# Antibody Fv against phage tail assembly chaperone G: what each change did at the interface

The target is phage tail assembly chaperone G from Lactobacillaceae, and the binder is an antibody Fv, numbered sequentially along each chain.

Target: MTKRIELKLKDKNGKTKTYVQTTITARKRLEFLDFDTAARKATYNMKQFYEEEVRLVANLFANKGVTEDMIWDGMNALTMDDELQVIINAVTGADSPNWNPVDPSVLETLETVSTD

Starting design: VH: QVQLQESGPGLVKPSETLSLTCTVSGGSALSPGDDPGWIRQPPGKGLEWIGSISFVGNTDYNPSLKSRVTISVDTSKNQFSLKMNSMTAADTAVYYCARLRFEFKESDEDLGILFIDYWGQGTLVTVSS VL: QSALTQPPSVSGAPGQRVAISCTGSSAYLGDSNYVHWYQQLPRTAPKLLIYGTSKRASGVPDRFSGSQSGTSASLVITGLQPEDEADYFCQSYDLDTFVTVFGTGTKVTVL

The two are predicted to dock like this:
């Protein structure tokens, strides 16, 4: 099954550019799962939570030249949470009709491979 | 204002699978800081947490139920679901969908806080032959 | 076998003070845990009353207050009123295991 994720950002001239990513490494997916675990351990205040979320999303498109500042400046604050959530769902698989919650044994397997 | 509404069968035969759906309105089923979840209450008894799912898809289940429970989300319908296999009479209960919220710390002394800020009305599920 | 224990019932006359205890092991009621409280009126869903041990949910009167000391938490209702007759549940969350647990429940009766 082929997946793509899209990030739409307005540049300084107000023109919308679409960045497309079709390849997401297992390490990048694991970073979102670790982010959730850290948040649930009260690691972040609200500002730090959204800064980390933006950092992780920007990293998904780093090979396309996307930076954190491009997200902060190029997304509408009123819709930003919904737009970022669509991307996160695609990365983690939460939007799949046959999606299963992440099995702890799958996470353990992915972590073992990545550390090698 | 977020509202949660359960739907599904009120009667399940022993050994069959319960399948319930919660429809979310006034907000998104998956949002940062808010975990969809399920809680149940046997008639005349207390509340039992079944499980929850985070905005990144991490699931946490009650250890006593984990082997037979699956929680999933369908963001296109703004819904989340509970499947529970191998139902027995002990599983007869009112089932609530819920939104579990964690508060971000506001100082170094504040710890994470996870509580239920919205509850569905509940749906009675009876397990009977 | 609930990890959090509450008295099965407490009662008071209108205007009086009642207290509901919630006790458990340090895994659920230690320094790292907050306690939350829910009110359940007859034949209704529970609703949030107190969160973060002592913060009142929106619309909750000042006569409801919460506190925690050691492995015990308390919900106090002052100026008890007939509409306070309900079941009350405490709840905690373990930051290490991500397990949510509820107390055994307390029925408050207004005499």
């Amino acid at each position: 099954m082929t997946k793509r994720i899209e990030l739409k950002l307005k540049d300084k001239n107000g023109k919308t550019k679409t960045y497309v990513q079709t390849t997401i490494t297992a390490r990048k997916r694991l970073e979102f799962l670790d982010f959730d675990t850290a948040a649930r351990k009260a690691t972040y205040n609200m500002k730090q939570f959204y800064e980390e979320e933006v950092r992780l999303v920007a990293n998904l498109f780093a090979n396309k030249g996307v930076t954190e500042d491009m997200i902060w400046d190029g997304m509408n604050a009123l819709t930003m949470d919904d737009e970022l959530q669509v991307i996160i769902n695609a990365v983690t698989g939460a939007d799949s009709p046959n999606w299963n919650p992440v099995d702890p044994s799958v996470l353990e397997t992915l972590e073992t491979v990545s550390t090698d | 204002q977020v509202q949660l509404q359960e739907s599904g069968p009120g009667l399940v035969k022993p050994s069959e699978t319960l399948s319930l759906t919660c429809t979310v309105s006034g907000g998104s089923a998956l949002s940062p800081g808010d975990d969809p979840g399920w809680i149940r209450q046997p008639p005349g008894k207390g509340l039992e947490w079944i499980g929850s799912i985070s905005f990144v898809g991490n699931t946490d289940y009650n250890p006593s139920l984990k082997s037979r429970v699956t929680i999933s989300v369908d963001t296109s319908k703004n819904q989340f679901s509970l499947k529970m296999n191998s139902m027995t009479a002990a599983d007869t209960a009112v089932y609530y969908c819920a939104r579990l919220r964690f508060e971000f710390k506001e100082s170094d002394e504040d710890l994470g806080i996870l509580f239920i800020d919205y509850w569905g009305q509940g749906t009675l599920v009876t397990v009977s032959s | 076998q609930s990890a959090l224990t509450q008295p099965p019932s407490v009662s008071g006359a209108p205007g009086q003070r009642v207290a509901i205890s919630c006790t458990g092991s340090s895994a659920y009621l230690g320094d790292s845990n907050y306690v939350h409280w829910y009110q359940q009126l007859p034949r209704t869903a529970p609703k949030l009353l107190i969160y973060g041990t002592s913060k009142r949910a929106s619309g909750v009167p000042d006569r409801f207050s919460g506190s925690q000391s050691g492995t015990s938490a308390s919900l106090v209702i002052t100026g008890l009123q007939p509409e306070d007759e309900a079941d009350y549940f405490c709840q905690s969350y373990d930051l290490d295991t991500f397990v949510t647990v509820f107390g055994t429940g307390t029925k408050v009766t207004v005499l």

All structures and all shifts in binding described here were computed; none was measured.

## CDR-H1, CDR-H2 and CDR-H3 on the helices

The first design made four VH changes: Ser54Asn, Val56Ile and Asp60Pro in CDR-H2, and Phe104Arg in CDR-H3. My guess, going by the prediction, is that together they weakened binding, so the starting design stayed the working design. Ser54 had hydrogen-bonded to the target's Asp36, Val56 had packed against Phe32, Leu33 and Asp36, and Asp60 had formed a salt bridge with Arg40. Phe104 had sat against Asn45, Met46 and Phe49. The model gave no trustworthy placement for the replacements. One plausible cost is Arg104, which put a charge where an aromatic ring had met Met46 and Phe49.

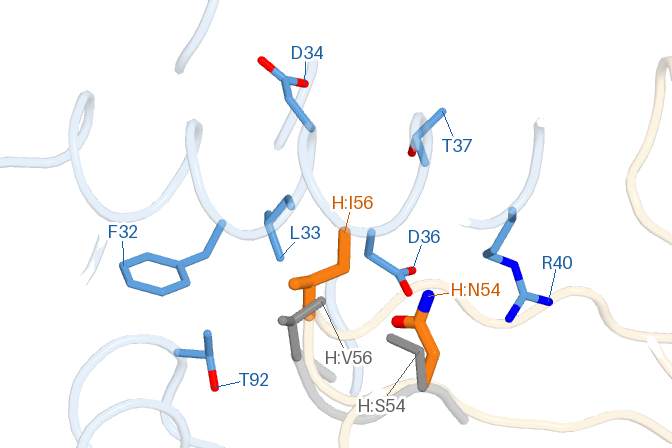
VH Val56Ile and Ser54Asn laid onto the earlier pose, with old side chains gray, new ones orange and target residues including Phe32, Leu33 and Asp36 blue. Only one of the repeated predictions is pictured each time, with dashes for its possible hydrogen bonds; only those that persist from model to model count as bonds in the text.

Next came VH Leu30Gly in CDR-H1 with VH Phe102Leu in CDR-H3. The pair was predicted to weaken binding to the target, and neither change was kept. Leu30 had only grazed the target's Gln85, Asn89 and Ala94, while Phe102 had packed on Ala39. The new contacts could not be modelled reliably. Glycine has no side chain to offer at position 30, which may have contributed, but the two changes were not separated.

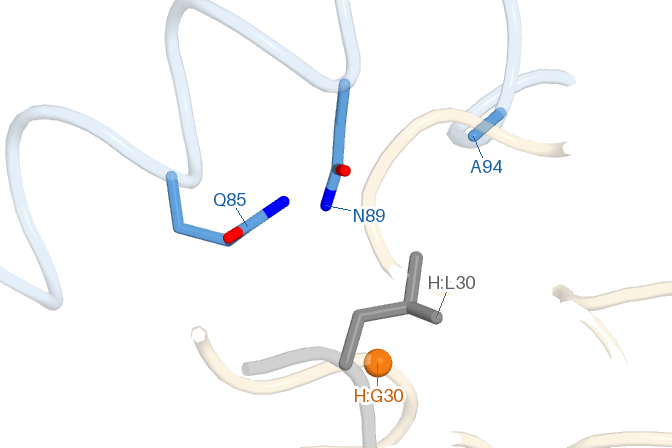
VH Leu30Gly near the target's Gln85, Asn89 and Ala94.

The third design combined VH Asp35Leu in CDR-H1 with VH Gly57Phe in CDR-H2. In the model, this variant associated more readily than the working design and replaced it. Asp35 had formed a salt bridge with the target's Arg40; Leu35 made only slight contact there. Gly57 had brushed Trp99, Pro101 and Val102, whereas Phe57 packed on Asn89, Thr92 and Gly93. VL Leu95 also gained packing on Lys41, while VH Ile53 and Thr59 lost theirs on Trp99 and Pro101. Losing Asp35 was perhaps tolerable because VH Asp60 still offered Arg40 a negative charge.

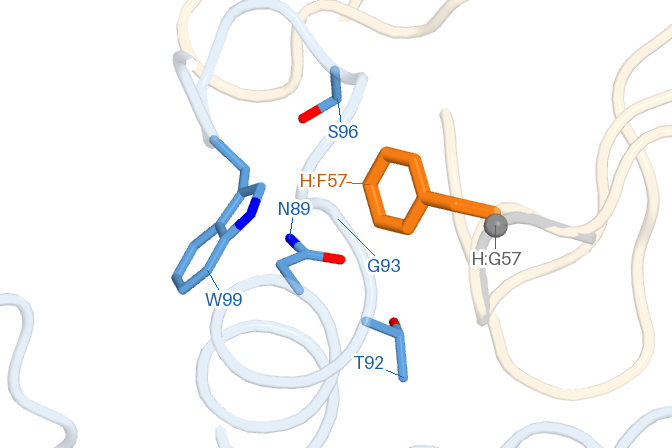
VH Gly57Phe beside the target's Asn89, Thr92, Gly93 and Trp99.

## CDR-H2 around Arg40, with Phe/Leu114

Four VH changes followed: Phe57Gly, Asn58Ser and Asp60Thr in CDR-H2, and Leu114Phe in CDR-H3. My guess, again from the prediction, is that this set strengthened binding, and all four were carried forward. Gly57 now paired backbone to backbone with the target's Val102, in place of Phe57's packing. Position 58 switched its hydrogen bond from Asp36 to Arg40, and Thr60 replaced a salt bridge to Arg40 with a hydrogen bond. Leu114 had made no steady contact, but Phe114 packed on Ala39 and Arg40.

The pose shifted too. VH Leu30 and Val73 reached Trp99 and Thr75 bonded to the backbone of Ala94, while Phe55 lost its contacts with Phe49 and Gln85. The larger aromatic side chain at 114 may have helped, though nothing here isolates it.

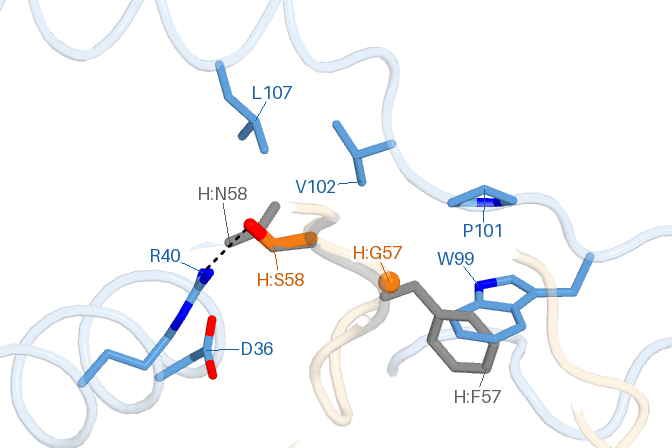
VH Phe57Gly and Asn58Ser, with the old binder laid onto the new pose, near the target's Asp36, Arg40 and Val102.

## CDR-H1 position 30

VH Leu30Tyr was then tried with VH Tyr61Phe in CDR-H2. The pair was predicted to weaken binding to the target and was dropped. Leu30 had packed on the target's Trp99; Tyr30 found no steady contact. Position 61 had none before or after. As the pose moved, Ser58 swapped Arg40 for Asp36 and Thr75 lost its bond to Ala94, although the backbones of Phe55 and Val56 gained bonds to Gln85 and Thr92. The bulkier, more polar tyrosine may simply have suited leucine's place poorly.

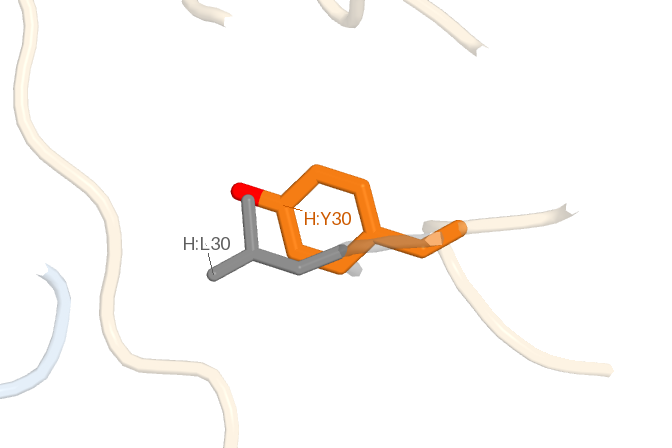
VH Leu30Tyr, with the old binder laid onto the new pose and no target residue close enough to draw.

A related design carried VH Leu30Phe and VH Tyr61Trp. As modelled, this variant associated far less readily than the working design, which was retained. Phe30 gave up the packing on the target's Trp99 and only skimmed Gln85. Trp61, like Tyr61, made no steady contact, and Thr75 lost its packing on Ala94. The lost contacts fit the direction of the change but hardly account for its size.

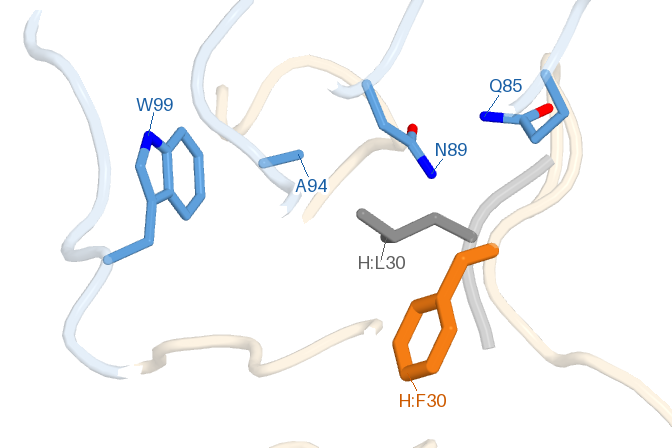
VH Leu30Phe near the target's Gln85, Asn89, Ala94 and Trp99.

## The Arg40 neighborhood from both chains

VH Gly57Phe returned, this time with VL Tyr93Ile in CDR-L3. My guess, based on a large predicted drop, is that this combination weakened binding considerably, and it was not kept. Gly57 had paired through its backbone with the target's Val102, and the side chain of VL Tyr93 had hydrogen-bonded to the backbone of Arg40. Neither replacement could be placed dependably. Isoleucine's side chain cannot hydrogen-bond, a likely cost, but Phe57 may share the blame.

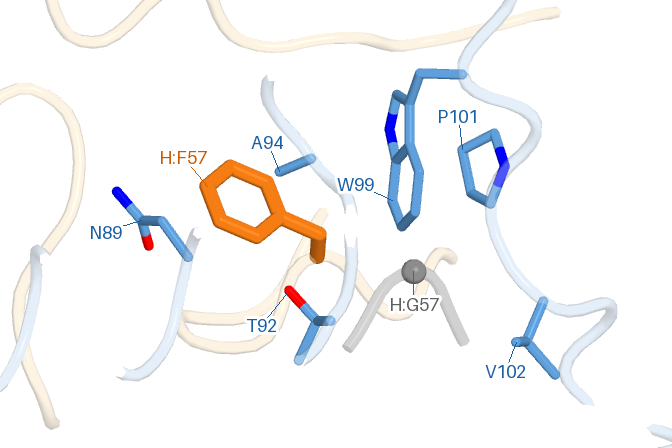
VH Gly57Phe near the target's Asn89, Thr92, Trp99 and Val102.

VH Ser58Thr in CDR-H2 was paired with VH Phe114Leu in CDR-H3. Together they were predicted to weaken binding to the target, and the working design stood. Ser58 had hydrogen-bonded to the target's Arg40; Thr58 made only glancing contacts around it. Phe114 had packed on Ala39 and Arg40, but Leu114 held nothing steadily. New contacts from VH Phe55, VH Phe102 and VL Leu95 did not make up the difference. The smaller, non-aromatic leucine probably gave up useful surface.

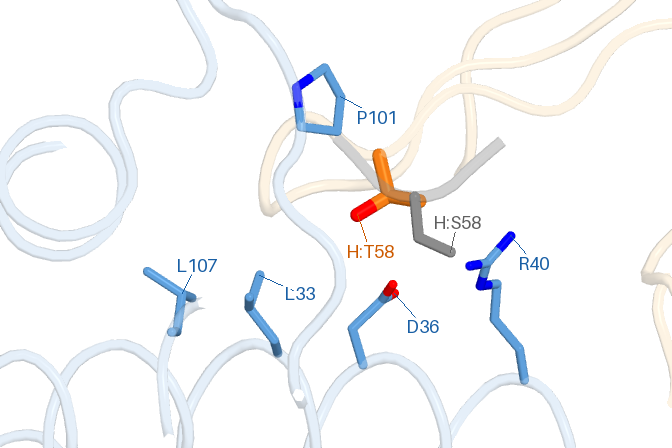
VH Ser58Thr near the target's Leu33, Asp36, Arg40 and Pro101.

## The CDR-H3 backbone and its neighbors

The next design had VH Asp108Asn and VH Gly112Lys, both in CDR-H3. In the model, it associated far less readily than the working design, so neither change went forward. Asp108 had paired backbone to backbone with the target's Met46 and packed on it; Asn108 made a backbone hydrogen bond to Asn45 instead. Gly112 had paired the same way with Tyr44, but Lys112 packed on Ala42. VH Ser58, Val73 and Phe114 also lost contacts. Lysine's long, charged side chain may have crowded a place where glycine had none.

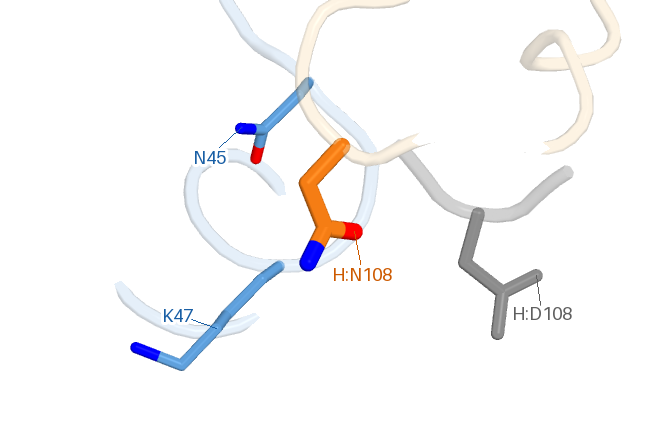
VH Asp108Asn, with the old binder laid onto the new pose, near the target's Asn45 and Lys47.

Four VH changes came together next: Pro32Ile in CDR-H1, Thr60Trp in CDR-H2, and Phe104Tyr and Asp108Trp in CDR-H3. My guess, from another large predicted loss, is that the set weakened binding markedly; none was retained. Pro32 had lightly touched a patch including the target's Phe35, Phe49 and Ile88, and Thr60 had hydrogen-bonded to Arg40. Phe104 had packed on Asn45 and Met46, and Asp108 had paired with Met46. No reliable new contacts emerged. The two added tryptophans are much bulkier than what they replaced, which may have disturbed the fit.

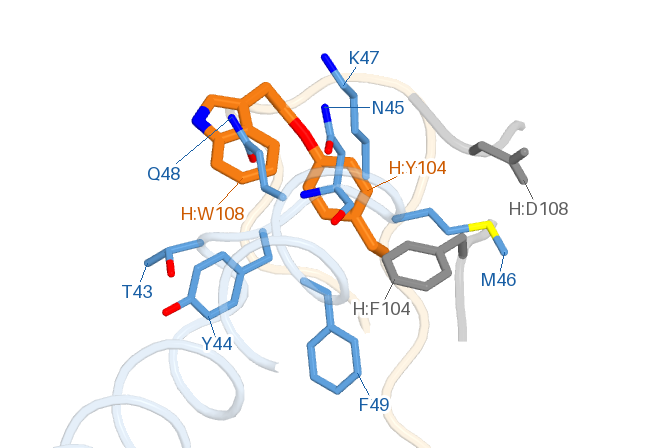
VH Asp108Trp and Phe104Tyr laid onto the earlier pose, near the target's Asn45, Met46 and Phe49.

## CDR-H3 positions 102 and 105

VH Phe102Leu reappeared, now with VH Lys105Leu, both in CDR-H3. The pair was predicted to strengthen binding to the target and became part of the working design. Leu102 kept Phe102's packing on the target's Phe49, and position 105 had no steady contact either way. In CDR-H1, Ser28 and Ser31 gained hydrogen bonds to Gln85, and Leu30's backbone bonded to Asn89. In exchange, Leu30 and Val73 left Trp99, and Thr75 lost its bond to Ala94's backbone. Leucine preserved the greasy contact at 102, but the contacts don't show which change mattered.

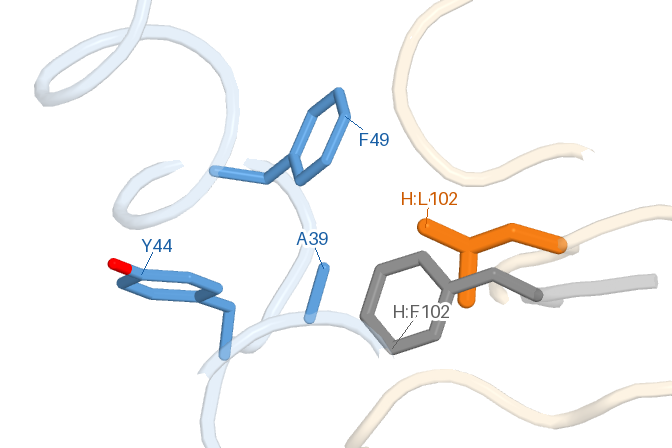
VH Phe102Leu near the target's Ala39, Tyr44 and Phe49.

VH Leu105Lys was then joined by VH Asp117Thr, also in CDR-H3. As modelled, this variant associated about as readily as the working design, which was left unchanged. Neither position touched the target steadily before or after, which fits the flat result. CDR-H1 did rearrange: Ser28 and Ser31 lost their bonds to the target's Gln85, while Leu30 returned to Trp99 and Pro32 packed on Phe35.

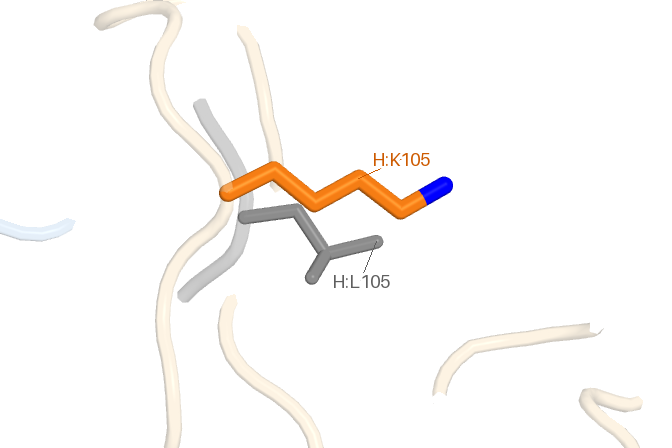
VH Leu105Lys, with the old binder laid onto the new pose and no target residue close enough to draw.

VH Leu105Lys was also tried with VL Thr100Ile in CDR-L3. My guess, following the prediction, is that this pair weakened binding, and it was set aside. Lys105 now hydrogen-bonded to the backbone of the target's Thr43 and packed on Thr43, Tyr44 and Asn45, while VL position 100 stayed out of contact. The pose shifted, and the CDR-H1 bonds to Gln85 and Asn89 disappeared. Similar losses had come with the flat result just before, so the contacts don't explain this one.

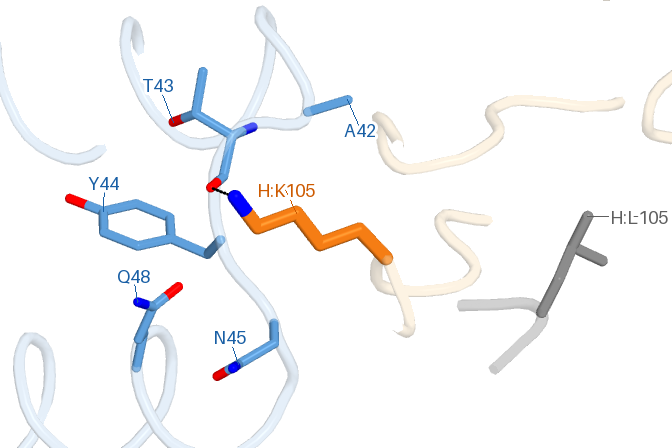
VH Leu105Lys, with the old binder laid onto the new pose, near the target's Thr43, Tyr44 and Asn45.

## CDR-H1, Gly112 and VL Tyr93

Another design made four VH changes: Leu30Ile and Ser31Leu in CDR-H1, Ile53Met in CDR-H2 and Gly112Phe in CDR-H3. Together they were predicted to weaken binding to the target by a wide margin, and all were discarded. Leu30's backbone had bonded to the target's Asn89, Ser31 to Gln85, and Gly112 had paired with Tyr44's backbone; Ile53 had no steady contact. The new side chains had no dependable placement. Leu31 cannot replace serine's side-chain hydrogen bond, one likely cost among several.

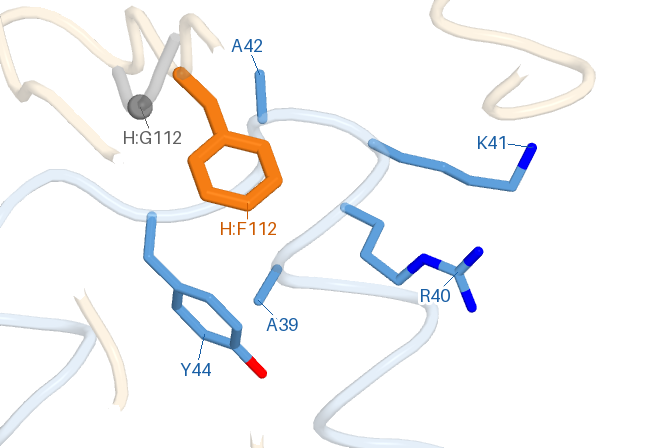
VH Gly112Phe near the target's Ala39, Arg40, Ala42 and Tyr44.

The last design put VH Leu105Lys with VL Tyr93Ser. In the model, it associated far less readily than the working design, and neither change was adopted. VL Tyr93 had hydrogen-bonded to the backbone of the target's Arg40 and packed on that residue; the replacements could not be placed with confidence. Serine is polar but lacks the aromatic ring, so lost packing is a reasonable suspect.

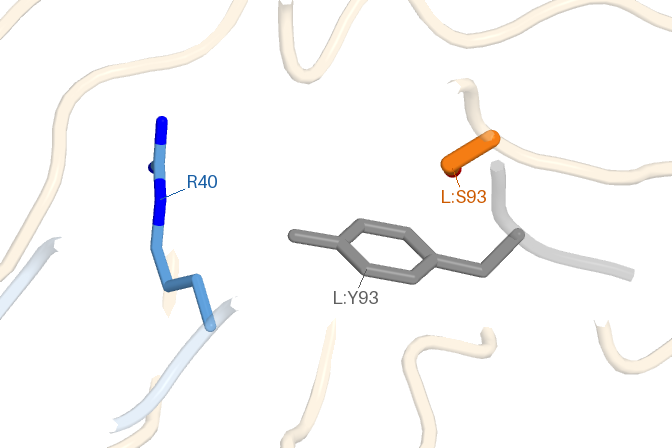
VL Tyr93Ser beside the target's Arg40.

The overall best was therefore the design that introduced VH Phe102Leu and Lys105Leu, predicted to bind far better than the start. Confidence in its modelled interface is moderate.

Final design: VH: QVQLQESGPGLVKPSETLSLTCTVSGGSALSPGDLPGWIRQPPGKGLEWIGSISFVGSTTYNPSLKSRVTISVDTSKNQFSLKMNSMTAADTAVYYCARLRLEFLESDEDLGIFFIDYWGQGTLVTVSS VL: QSALTQPPSVSGAPGQRVAISCTGSSAYLGDSNYVHWYQQLPRTAPKLLIYGTSKRASGVPDRFSGSQSGTSASLVITGLQPEDEADYFCQSYDLDTFVTVFGTGTKVTVL

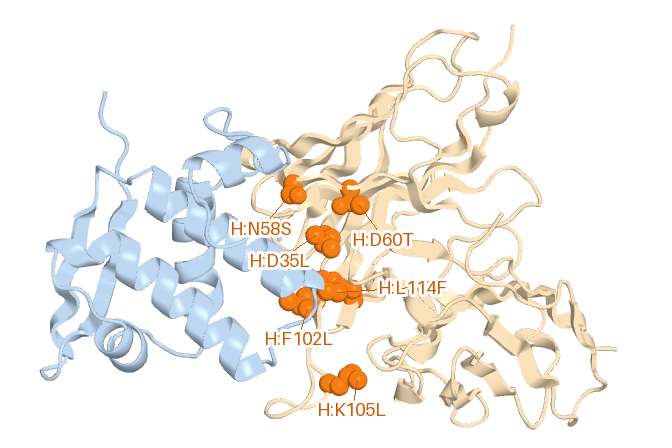
The whole final complex, with the target pale blue, the binder pale orange and side chains that differ from the start shown as orange spheres.

## What this target wants from a binder

The predictions favor a greasy core ringed by polar contacts. In the final model, VH Phe55 and Val56 cover the target's Phe32, Asp36 and Thr92, with Phe55 also on Phe35 and Ile88. Phe104 and Leu102 meet Phe49. Phe55 was never changed, so its importance is inferred from contacts alone.

Around the target's Arg40, the predictions favor small hydroxyl side chains at VH 58 and 60, an aromatic at VH 114, and tyrosine at VL 93. Both replacements of that tyrosine came with large predicted losses, each alongside another change. A salt bridge to Arg40 appears dispensable, since the designs that gave up Asp35 and then Asp60 were still predicted to improve.

Leucine is the safest choice at VH 30: glycine, tyrosine, phenylalanine and isoleucine all appeared in weaker designs, though never alone. Keep VH Gly112 free of a side chain, and leave Asp108 and Phe104 in place, with the same caveat. VH 57 depends on context, as phenylalanine appeared in both a stronger and a weaker design. VH 105 offers little clear gain. What to avoid, on this evidence, is bulk where the CDR-H3 backbone pairs with the target, and charge against Met46 and Phe49.